Single-Residue Changes in a Helical Minibinder Against a DOMON-like Domain

The target is a DOMON-like domain-containing protein from Sphingomonadaceae, and the binder is a 75-residue helical minibinder. Everything said here about structure or binding comes from computer prediction; nothing has been measured at the bench.

Target sequence: MRLNLQSHPVTPVTAIDKITVEWSMSETGTIWLRYHAEGNVEEVSLPVDLDQSRRMDGLWQNTCFELFLGEPGAERYCEFNFSPSGNWAAYIFDRYRDGMGQLPMSEAPEIYMDFSDTHMALEATLQLPDIWMANELDAGLSAVIETQDGAKSLWALAHPAARPDFHHRDGFTLKMEAAER
Starting binder sequence: RSPDDKRIELILKLLEVAYRQGKAAGIIAEMTIHQLEKIIALVENMENPSETQKKLLEMFKKQLKIKEAEEAANQ

Co-folded model of the target and the binder:
Amino acid sequence: MRLNLQSHPVTPVTAIDKITVEWSMSETGTIWLRYHAEGNVEEVSLPVDLDQSRRMDGLWQNTCFELFLGEPGAERYCEFNFSPSGNWAAYIFDRYRDGMGQLPMSEAPEIYMDFSDTHMALEATLQLPDIWMANELDAGLSAVIETQDGAKSLWALAHPAARPDFHHRDGFTLKMEAAER
Amino acid sequence: RSPDDKRIELILKLLEVAYRQGKAAGIIAEMTIHQLEKIIALVENMENPSETQKKLLEMFKKQLKIKEAEEAANQ
Repeated sequence: MRLNLQSHPVTPVTAIDKITVEWSMSETGTIWLRYHAEGNVEEVSLPVDLDQSRRMDGLWQNTCFELFLGEPGAERYCEFNFSPSGNWAAYIFDRYRDGMGQLPMSEAPEIYMDFSDTHMALEATLQLPDIWMANELDAGLSAVIETQDGAKSLWALAHPAARPDFHHRDGFTLKMEAAER
Repeated sequence: RSPDDKRIELILKLLEVAYRQGKAAGIIAEMTIHQLEKIIALVENMENPSETQKKLLEMFKKQLKIKEAEEAANQ
């Protein structure tokens, strides 16, 4: 399943022309994501961390790929951040931008990057916590692309608000459910 | 592949982009001797390394010699 992200019209035009996301979810709650960006990768600011991959706050301040998950009809949701550095974050919210806490994870997401002059891809594989093992989840997919000049374009499946807002529940337009095979 | 090997592979990919951006030298200066040895081995075992990878390899080897000299001078 391949989806297009849309840049928010109030954010700068950047070196990246197109972002697509492929995804799958297993019956055991394993989510696989591949964010694929096309454009001039040389102009993208990529965070580099030489230390072993770890949970880290503030990843969205630089180039970063994100997944939001909410149960249909519930106010609570979680947010995952995947950095090109290999670092990651997982948060839970009681409601829109409120009640924020760390989402316990049994294991770190696996993050893999591929690059060329004209493409960059981030793959993330993660195991959902048992409390999120619902039949169907509402998902938001988004990206922050920072260029070398410090400008940021904000990409998402949908932009329901006049300002960029990845937490807006109307932007969780993907219905994620386990693939039958 | 071990987690350490996957980490070294990621660092090389990021350095290839950083090299074209003029940022690679600063990152390489922060690498440990272990990381430099692993990344050198990775590139040297490549069948057809790119020109950027060849340039980075030269930089890794230079930095390794610097780090080894610093270690010898300190202890």

The target's site combines strand residues (Gly86 and Glu110 to Phe115), a loop running from Val44 to Ser53, a second loop at Pro84 and Ser85, and Val41 and Glu42 from a helix. It is mixed in character. Leu46, Val48, Leu50, Met113 and Phe115 offer greasy surface, while Glu42, Asp49, Asp51, Glu110 and Asp114 bring negative charge.

The binder meets this site mainly with helix 1. In the starting model, its Leu10, Ile11, Leu14 and Val17 cover nonpolar target residues, while Lys6, Arg7, Lys13, Arg20 and Gln21 make polar or charged contacts. Helix 2, the loop after it and helix 3 add a few more. Each trial below is compared with the baseline, the best design so far, which at first is the starting design.

Trial 1. The substitution is Met31Tyr, in the loop after helix 2. Met31 rests against the target's Leu50. The change is predicted to destabilize the complex, so the baseline stays as it is. Tyr31 has no well-defined position in the model. A likely reason is that a bulky ring with a polar hydroxyl suits this spot beside Leu50 less well than methionine's slim, nonpolar chain.

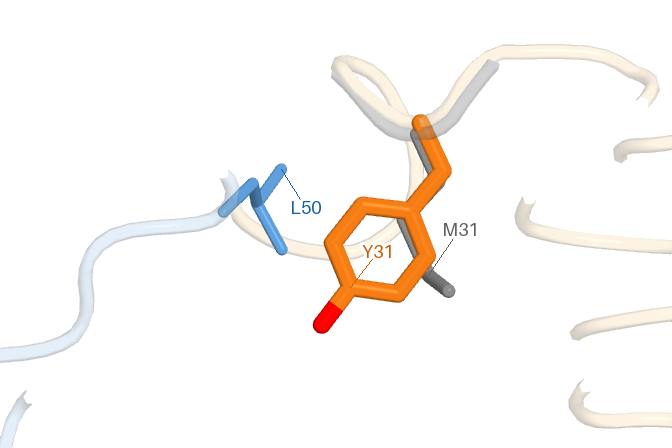
Close-up of Met31Tyr laid onto the earlier design's pose, with the old side chain in gray, the new one in orange and the target's Leu50 in blue. These views use one predicted model apiece and draw its polar contacts as dashes; the text counts only contacts that most of the models share.

Trial 2. Leu14Phe falls in the middle of helix 1, where Leu14 sits against the target's Leu46, Val48 and Phe115. Phenylalanine keeps the nonpolar character but is larger. The complex is predicted to be destabilized, and the baseline is kept. The model cannot settle where Phe14 goes, perhaps because the space that holds leucine is too small for the ring.

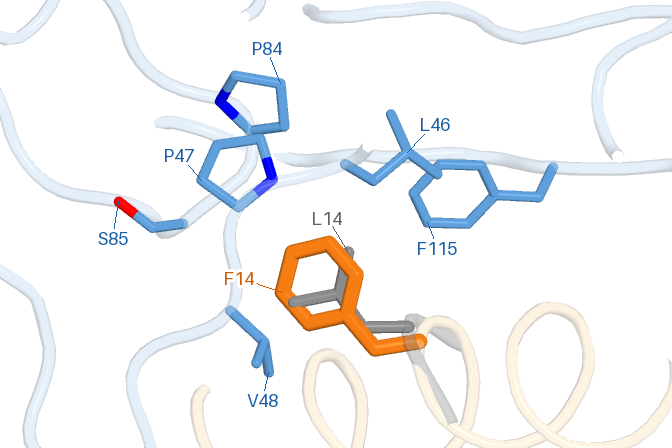
Close-up of Leu14Phe, with the target's Leu46, Val48, Pro84 and Phe115 among the residues drawn.

Trial 3. Ala18His changes a helix 1 residue that has no lasting contact with the target. This substitution is predicted to stabilize the complex, and the design with His18 becomes the baseline. The new side chain hydrogen-bonds to the backbone of the target's Leu46 and lies against Leu46 and Val48. Histidine is both polar and aromatic, which probably lets it do both jobs where alanine reaches nothing.

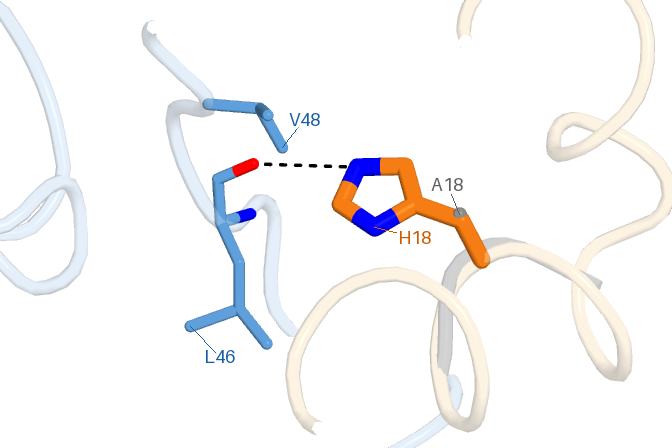
Close-up of Ala18His beside the target's Leu46 and Val48.

Trial 4. Ile11Phe is another exchange of a nonpolar helix 1 residue for a larger one; Ile11 makes contact with the target's Leu50. It is predicted to destabilize the complex strongly, and the baseline does not change. Phe11 is not placed with confidence, so the contact with Leu50 can no longer be relied on. Excess size is the simplest explanation.

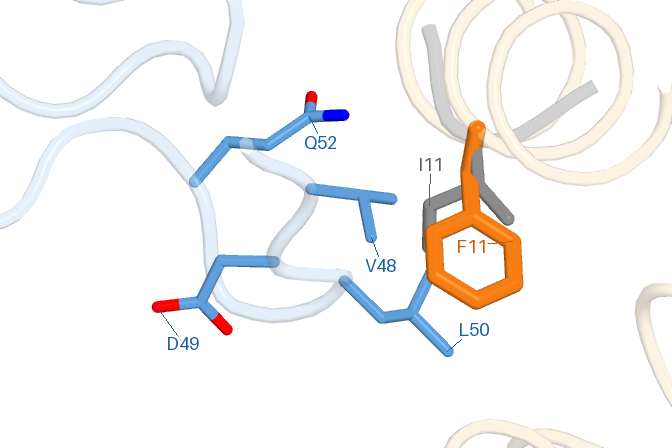
Close-up of Ile11Phe near the target's Val48, Asp49, Leu50 and Gln52.

Trial 5. Leu10Ala trims a helix 1 side chain that covers the target's Met113. The predicted effect is a strong destabilization, and Leu10 is retained. Ala10 makes no steady contact with the target, and the binder's Arg7 also loses its hydrogen bond to the target's Ser53. Alanine is probably too short to replace the nonpolar contact that leucine provides.

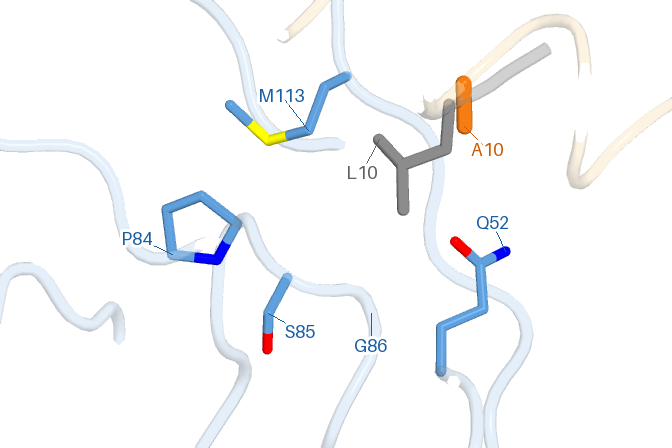
Close-up of Leu10Ala, with the target's Gln52, Pro84, Ser85, Gly86 and Met113.

Trial 6. Two substitutions come together, Leu14Trp and His18Trp, both on helix 1. Leu14 touches the target's Leu46, Val48 and Phe115; His18 hydrogen-bonds to the backbone of Leu46 and lies against Leu46 and Val48. The pair is predicted to destabilize the complex strongly, and the baseline stands. Neither tryptophan settles into a confident position. Two such large side chains may be more than this area can hold, though the trial cannot divide the loss between them.

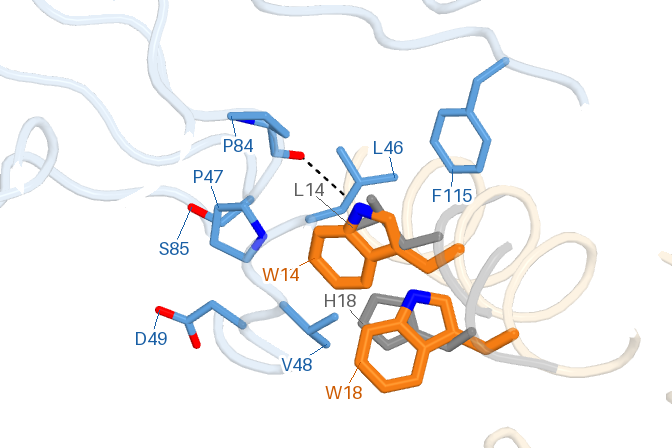
Close-up of Leu14Trp and His18Trp, with the target's Leu46, Val48, Pro84 and Phe115 among the residues drawn.

Trial 7. Lys6Arg swaps one positive residue for another near the start of helix 1, where Lys6 forms a salt bridge with the target's Glu110. Predicted stability hardly moves, and the baseline keeps its lysine. Arg6 gives up the salt bridge and lies against the target's Tyr112 instead. The lost contact and the gained one may roughly cancel.

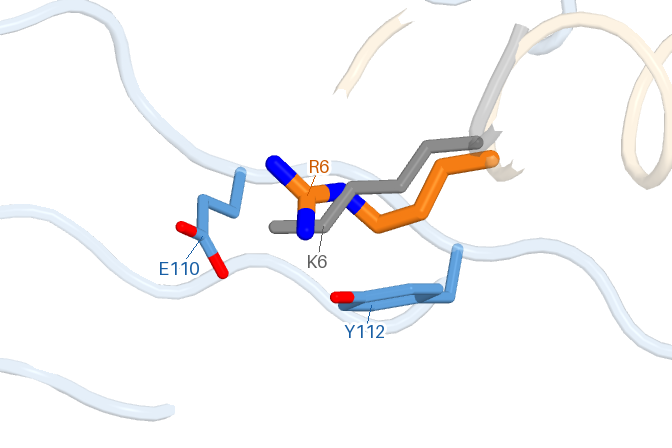
Close-up of Lys6Arg between the target's Glu110 and Tyr112.

Trial 8. Asp4Arg reverses the charge of a residue at the beginning of helix 1 that has no steady contact with the target. The complex is predicted to be destabilized, and Asp4 remains in the baseline. Arg4 makes only a faint contact with the target's Gln52. The contacts do not explain why the result is worse.

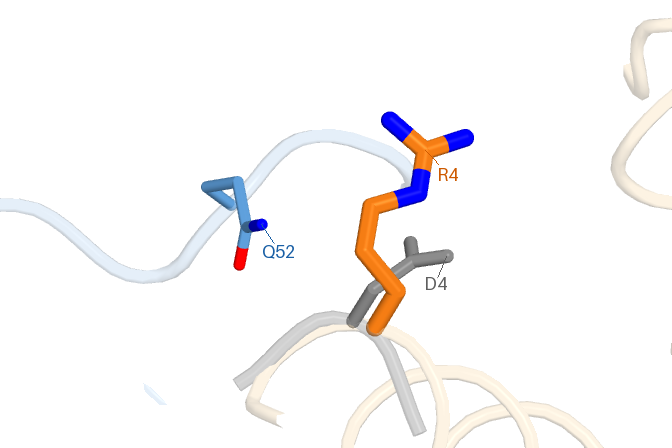
Close-up of Asp4Arg near the target's Gln52.

Trial 9. Glu30Met replaces a charged residue with a nonpolar one at the end of helix 2, where Glu30 just grazes the target's Leu50. The prediction is close to neutral, and the baseline is left alone. Met30 grazes Leu50 in the same way. With so little contact before or after, the side chain's character probably matters little here.

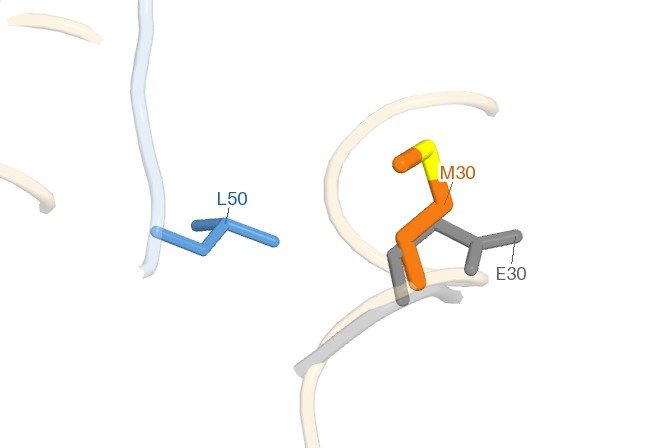
Close-up of Glu30Met near the target's Leu50.

Trial 10. Leu10His returns to the helix 1 position that covers the target's Met113, this time with a polar ring. It is predicted to stabilize the complex, and the design with both His10 and His18 is the new baseline. His10 keeps the contact with Met113 and adds a hydrogen bond to the backbone of the target's Pro84. That added polar contact is a plausible source of the gain.

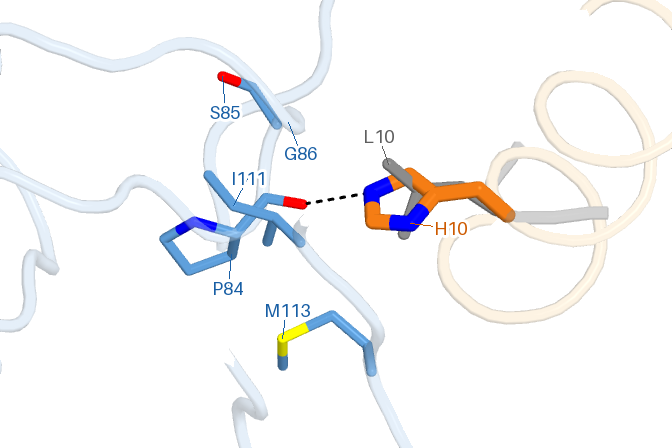
Close-up of Leu10His, with the target's Pro84, Ser85, Gly86, Ile111 and Met113.

Trial 11. His10Ile puts a branched, nonpolar side chain at the same position, in place of the histidine that bonds to the Pro84 backbone and touches Met113. A strong destabilization is predicted, and His10 stays. Ile10 has no confident placement. Isoleucine's side chain cannot form hydrogen bonds, so the link to Pro84 is necessarily lost, which likely accounts for part of the drop.

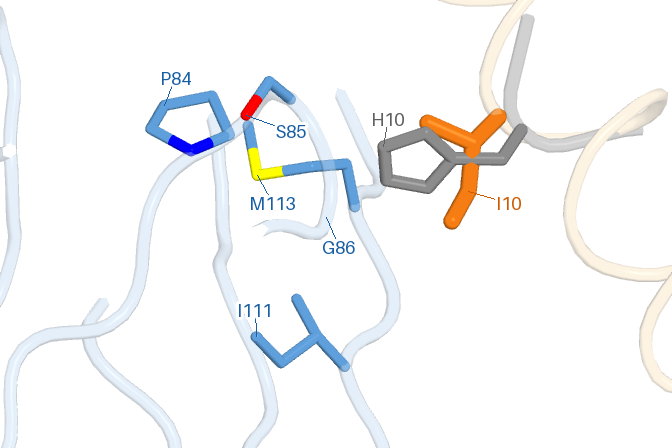
Close-up of His10Ile, with the target's Pro84, Ser85, Gly86, Ile111 and Met113.

Trial 12. Lys23Asn shortens a residue near the start of helix 2 that hydrogen-bonds to the target's Gln148. The complex is predicted to be about as stable as before, so Lys23 is retained. Asn23 still bonds to Gln148. Nearby, the binder's Gln21 exchanges its own hydrogen bond to Gln148 for a packing contact, and His18 no longer packs against Leu46. Both side chains at position 23 can hydrogen-bond, which fits the small net effect.

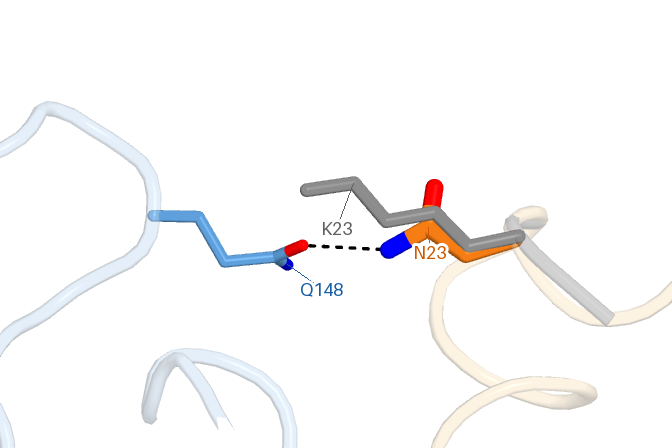
Close-up of Lys23Asn beside the target's Gln148.

Trial 13. Ile27Thr, on helix 2, keeps a branched shape but introduces a hydroxyl; Ile27 lies against the target's Val48. The substitution is predicted to destabilize the complex strongly, and the baseline holds. Thr27 still touches Val48, while His18 loses its contact with Leu46. Threonine is smaller and more polar, so it probably covers this greasy patch less well, though the listed contacts alone do not account for so large a drop.

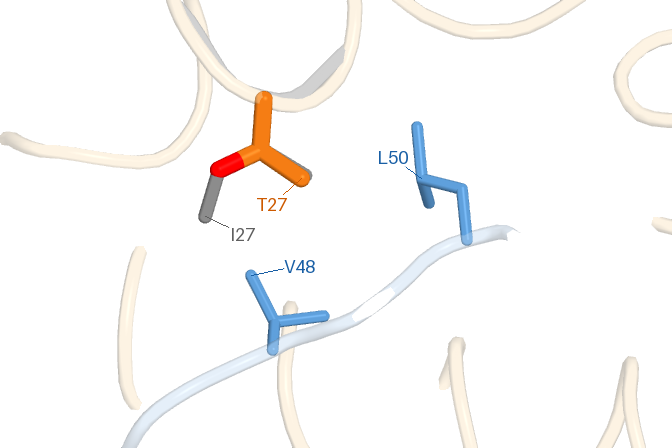
Close-up of Ile27Thr near the target's Val48 and Leu50.

Trial 14. Arg7Lys and Glu16Thr are made together on helix 1. Arg7 hydrogen-bonds to the backbone of the target's Asp49, Asp51 and Ser85 and to Ser53; Glu16 has no steady contact. The pair is predicted to stabilize the complex by a large margin and becomes the baseline. Lys7 keeps all of those hydrogen bonds and also lies against Leu50, while Thr16 touches nothing steadily. The gain comes even though Lys6 loses its salt bridge with Glu110 and His18 its contact with Leu46. Lysine's flexible chain may suit this loop, but the trial does not show how much each substitution contributes.

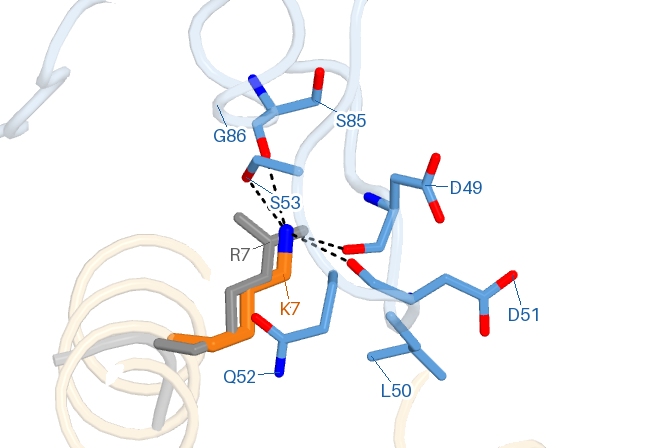
Close-up of Arg7Lys, with the target's Asp49, Leu50, Asp51, Gln52, Ser53 and Ser85 among the residues drawn.

Trial 15. Lys7Ala and His18Asn are another pair on helix 1. Lys7 has the network just described, and His18 bonds to the backbone of Leu46 and lies against Val48. Together they are predicted to destabilize the complex strongly, leaving the baseline in place. Ala7 retains only a hydrogen bond from its own backbone to the target's Gln52, and Asn18 makes only slight contact with Leu46 and Val48. Elsewhere, His10 gains contact with Gln52 and Val17 loses Val41. Losing lysine's long, charged chain probably contributes, but the two effects cannot be separated.

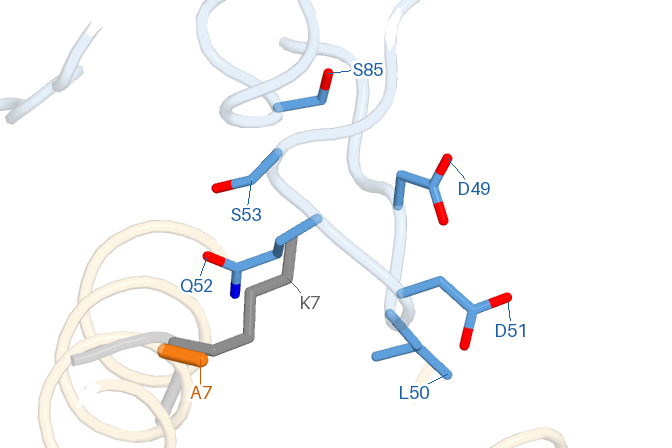
Close-up of Lys7Ala, with the target's Asp49, Leu50, Asp51, Gln52, Ser53 and Ser85.

Trial 16. Lys7Arg tests position 7 alone, with Thr16 unchanged. Lys7 bonds to the backbone of Asp49, Asp51 and Ser85 and to Ser53, and touches Leu50. Arginine is predicted to destabilize the complex, so lysine is kept. Arg7's side chain bonds to the backbone of Asp51 only and lies against Asp51 and Gln52, while its own backbone bonds to Gln52. Both residues are positive, so charge alone is not the issue; arginine's bulkier end group may fit less well.

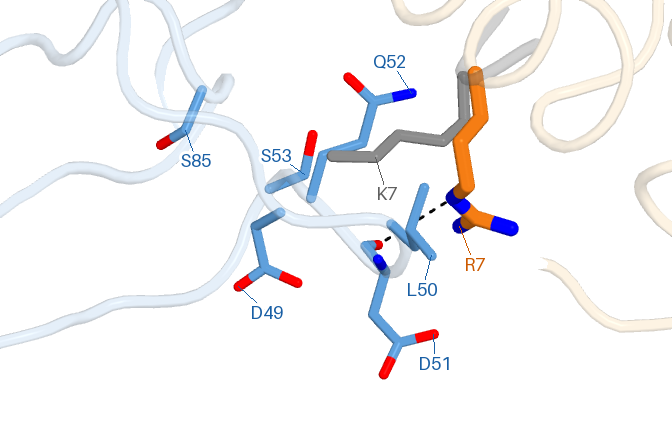
Close-up of Lys7Arg, with the target's Asp49, Leu50, Asp51, Gln52, Ser53 and Ser85.

Trial 17. Leu14Tyr brings a polar aromatic ring to the middle of helix 1, where Leu14 now contacts the target's Leu46, Val48, Pro84 and Phe115. A strong destabilization is predicted, and Leu14 remains. Tyr14 is not confidently placed. As with phenylalanine, the size of the ring is the likely obstacle, and the hydroxyl adds polarity among mostly nonpolar neighbors.

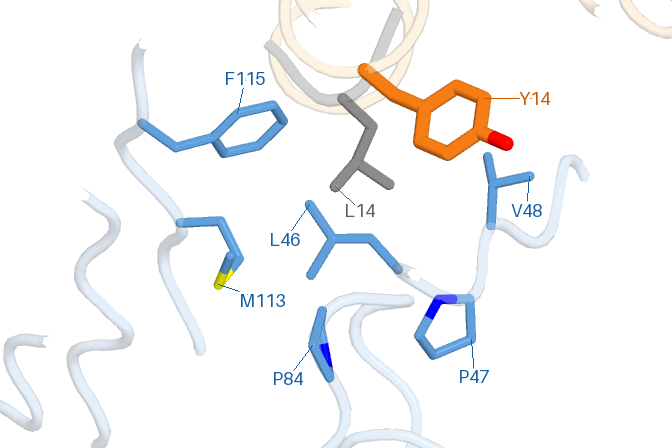
Close-up of Leu14Tyr, with the target's Leu46, Val48, Pro84, Met113 and Phe115 among the residues drawn.

The best design overall is therefore the one from trial 14. It carries Lys7, His10, Thr16 and His18, and is predicted to be far more stable in complex than the starting design.

Final binder sequence: RSPDDKKIEHILKLLTVHYRQGKAAGIIAEMTIHQLEKIIALVENMENPSETQKKLLEMFKKQLKIKEAEEAANQ

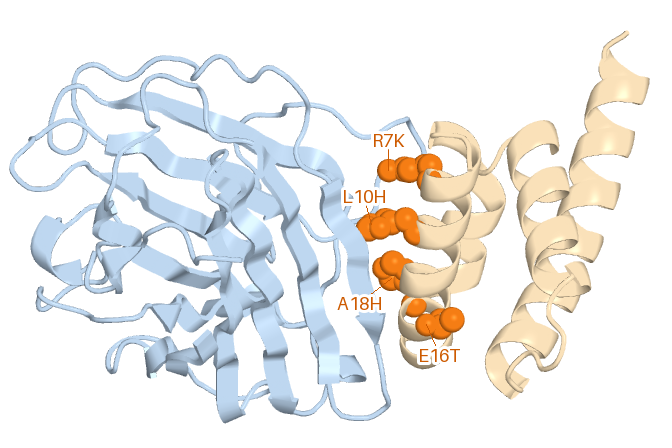
The whole final complex, with the target in pale blue, the binder in pale orange, and the side chains that differ from the start as orange spheres.

What this target wants from a binder, so far as the predictions show, is a helix that presents nonpolar side chains of the right size, flanked by polar ones that reach exposed backbone. At position 14 they favor leucine: phenylalanine and tyrosine each do worse alone, and tryptophan does worse alongside a second change. Position 11 favors isoleucine over phenylalanine, position 27 isoleucine over threonine, and position 31 methionine over tyrosine. Among these nonpolar contacts, bulky rings and added polarity are best avoided.

Position 10 favors histidine, which can touch Met113 and bond to the Pro84 backbone; leucine is second best, and alanine and isoleucine fare badly. Histidine is also favored over alanine at position 18, while the asparagine and tryptophan results there are clouded by accompanying changes. At position 7 the predictions favor lysine, which does better than arginine when tested alone, and losing the long positive chain looks risky. The value of Thr16 remains unresolved.

Positions 6, 23 and 30 tolerate the one exchange tried at each, so they offer room for other needs. Position 4 favors aspartate over arginine, for reasons the contacts do not reveal. Lys13, Val17, Arg20, Gln21 and Gln35 also touch the target in the final model, but they were never varied, so their importance is still an open question.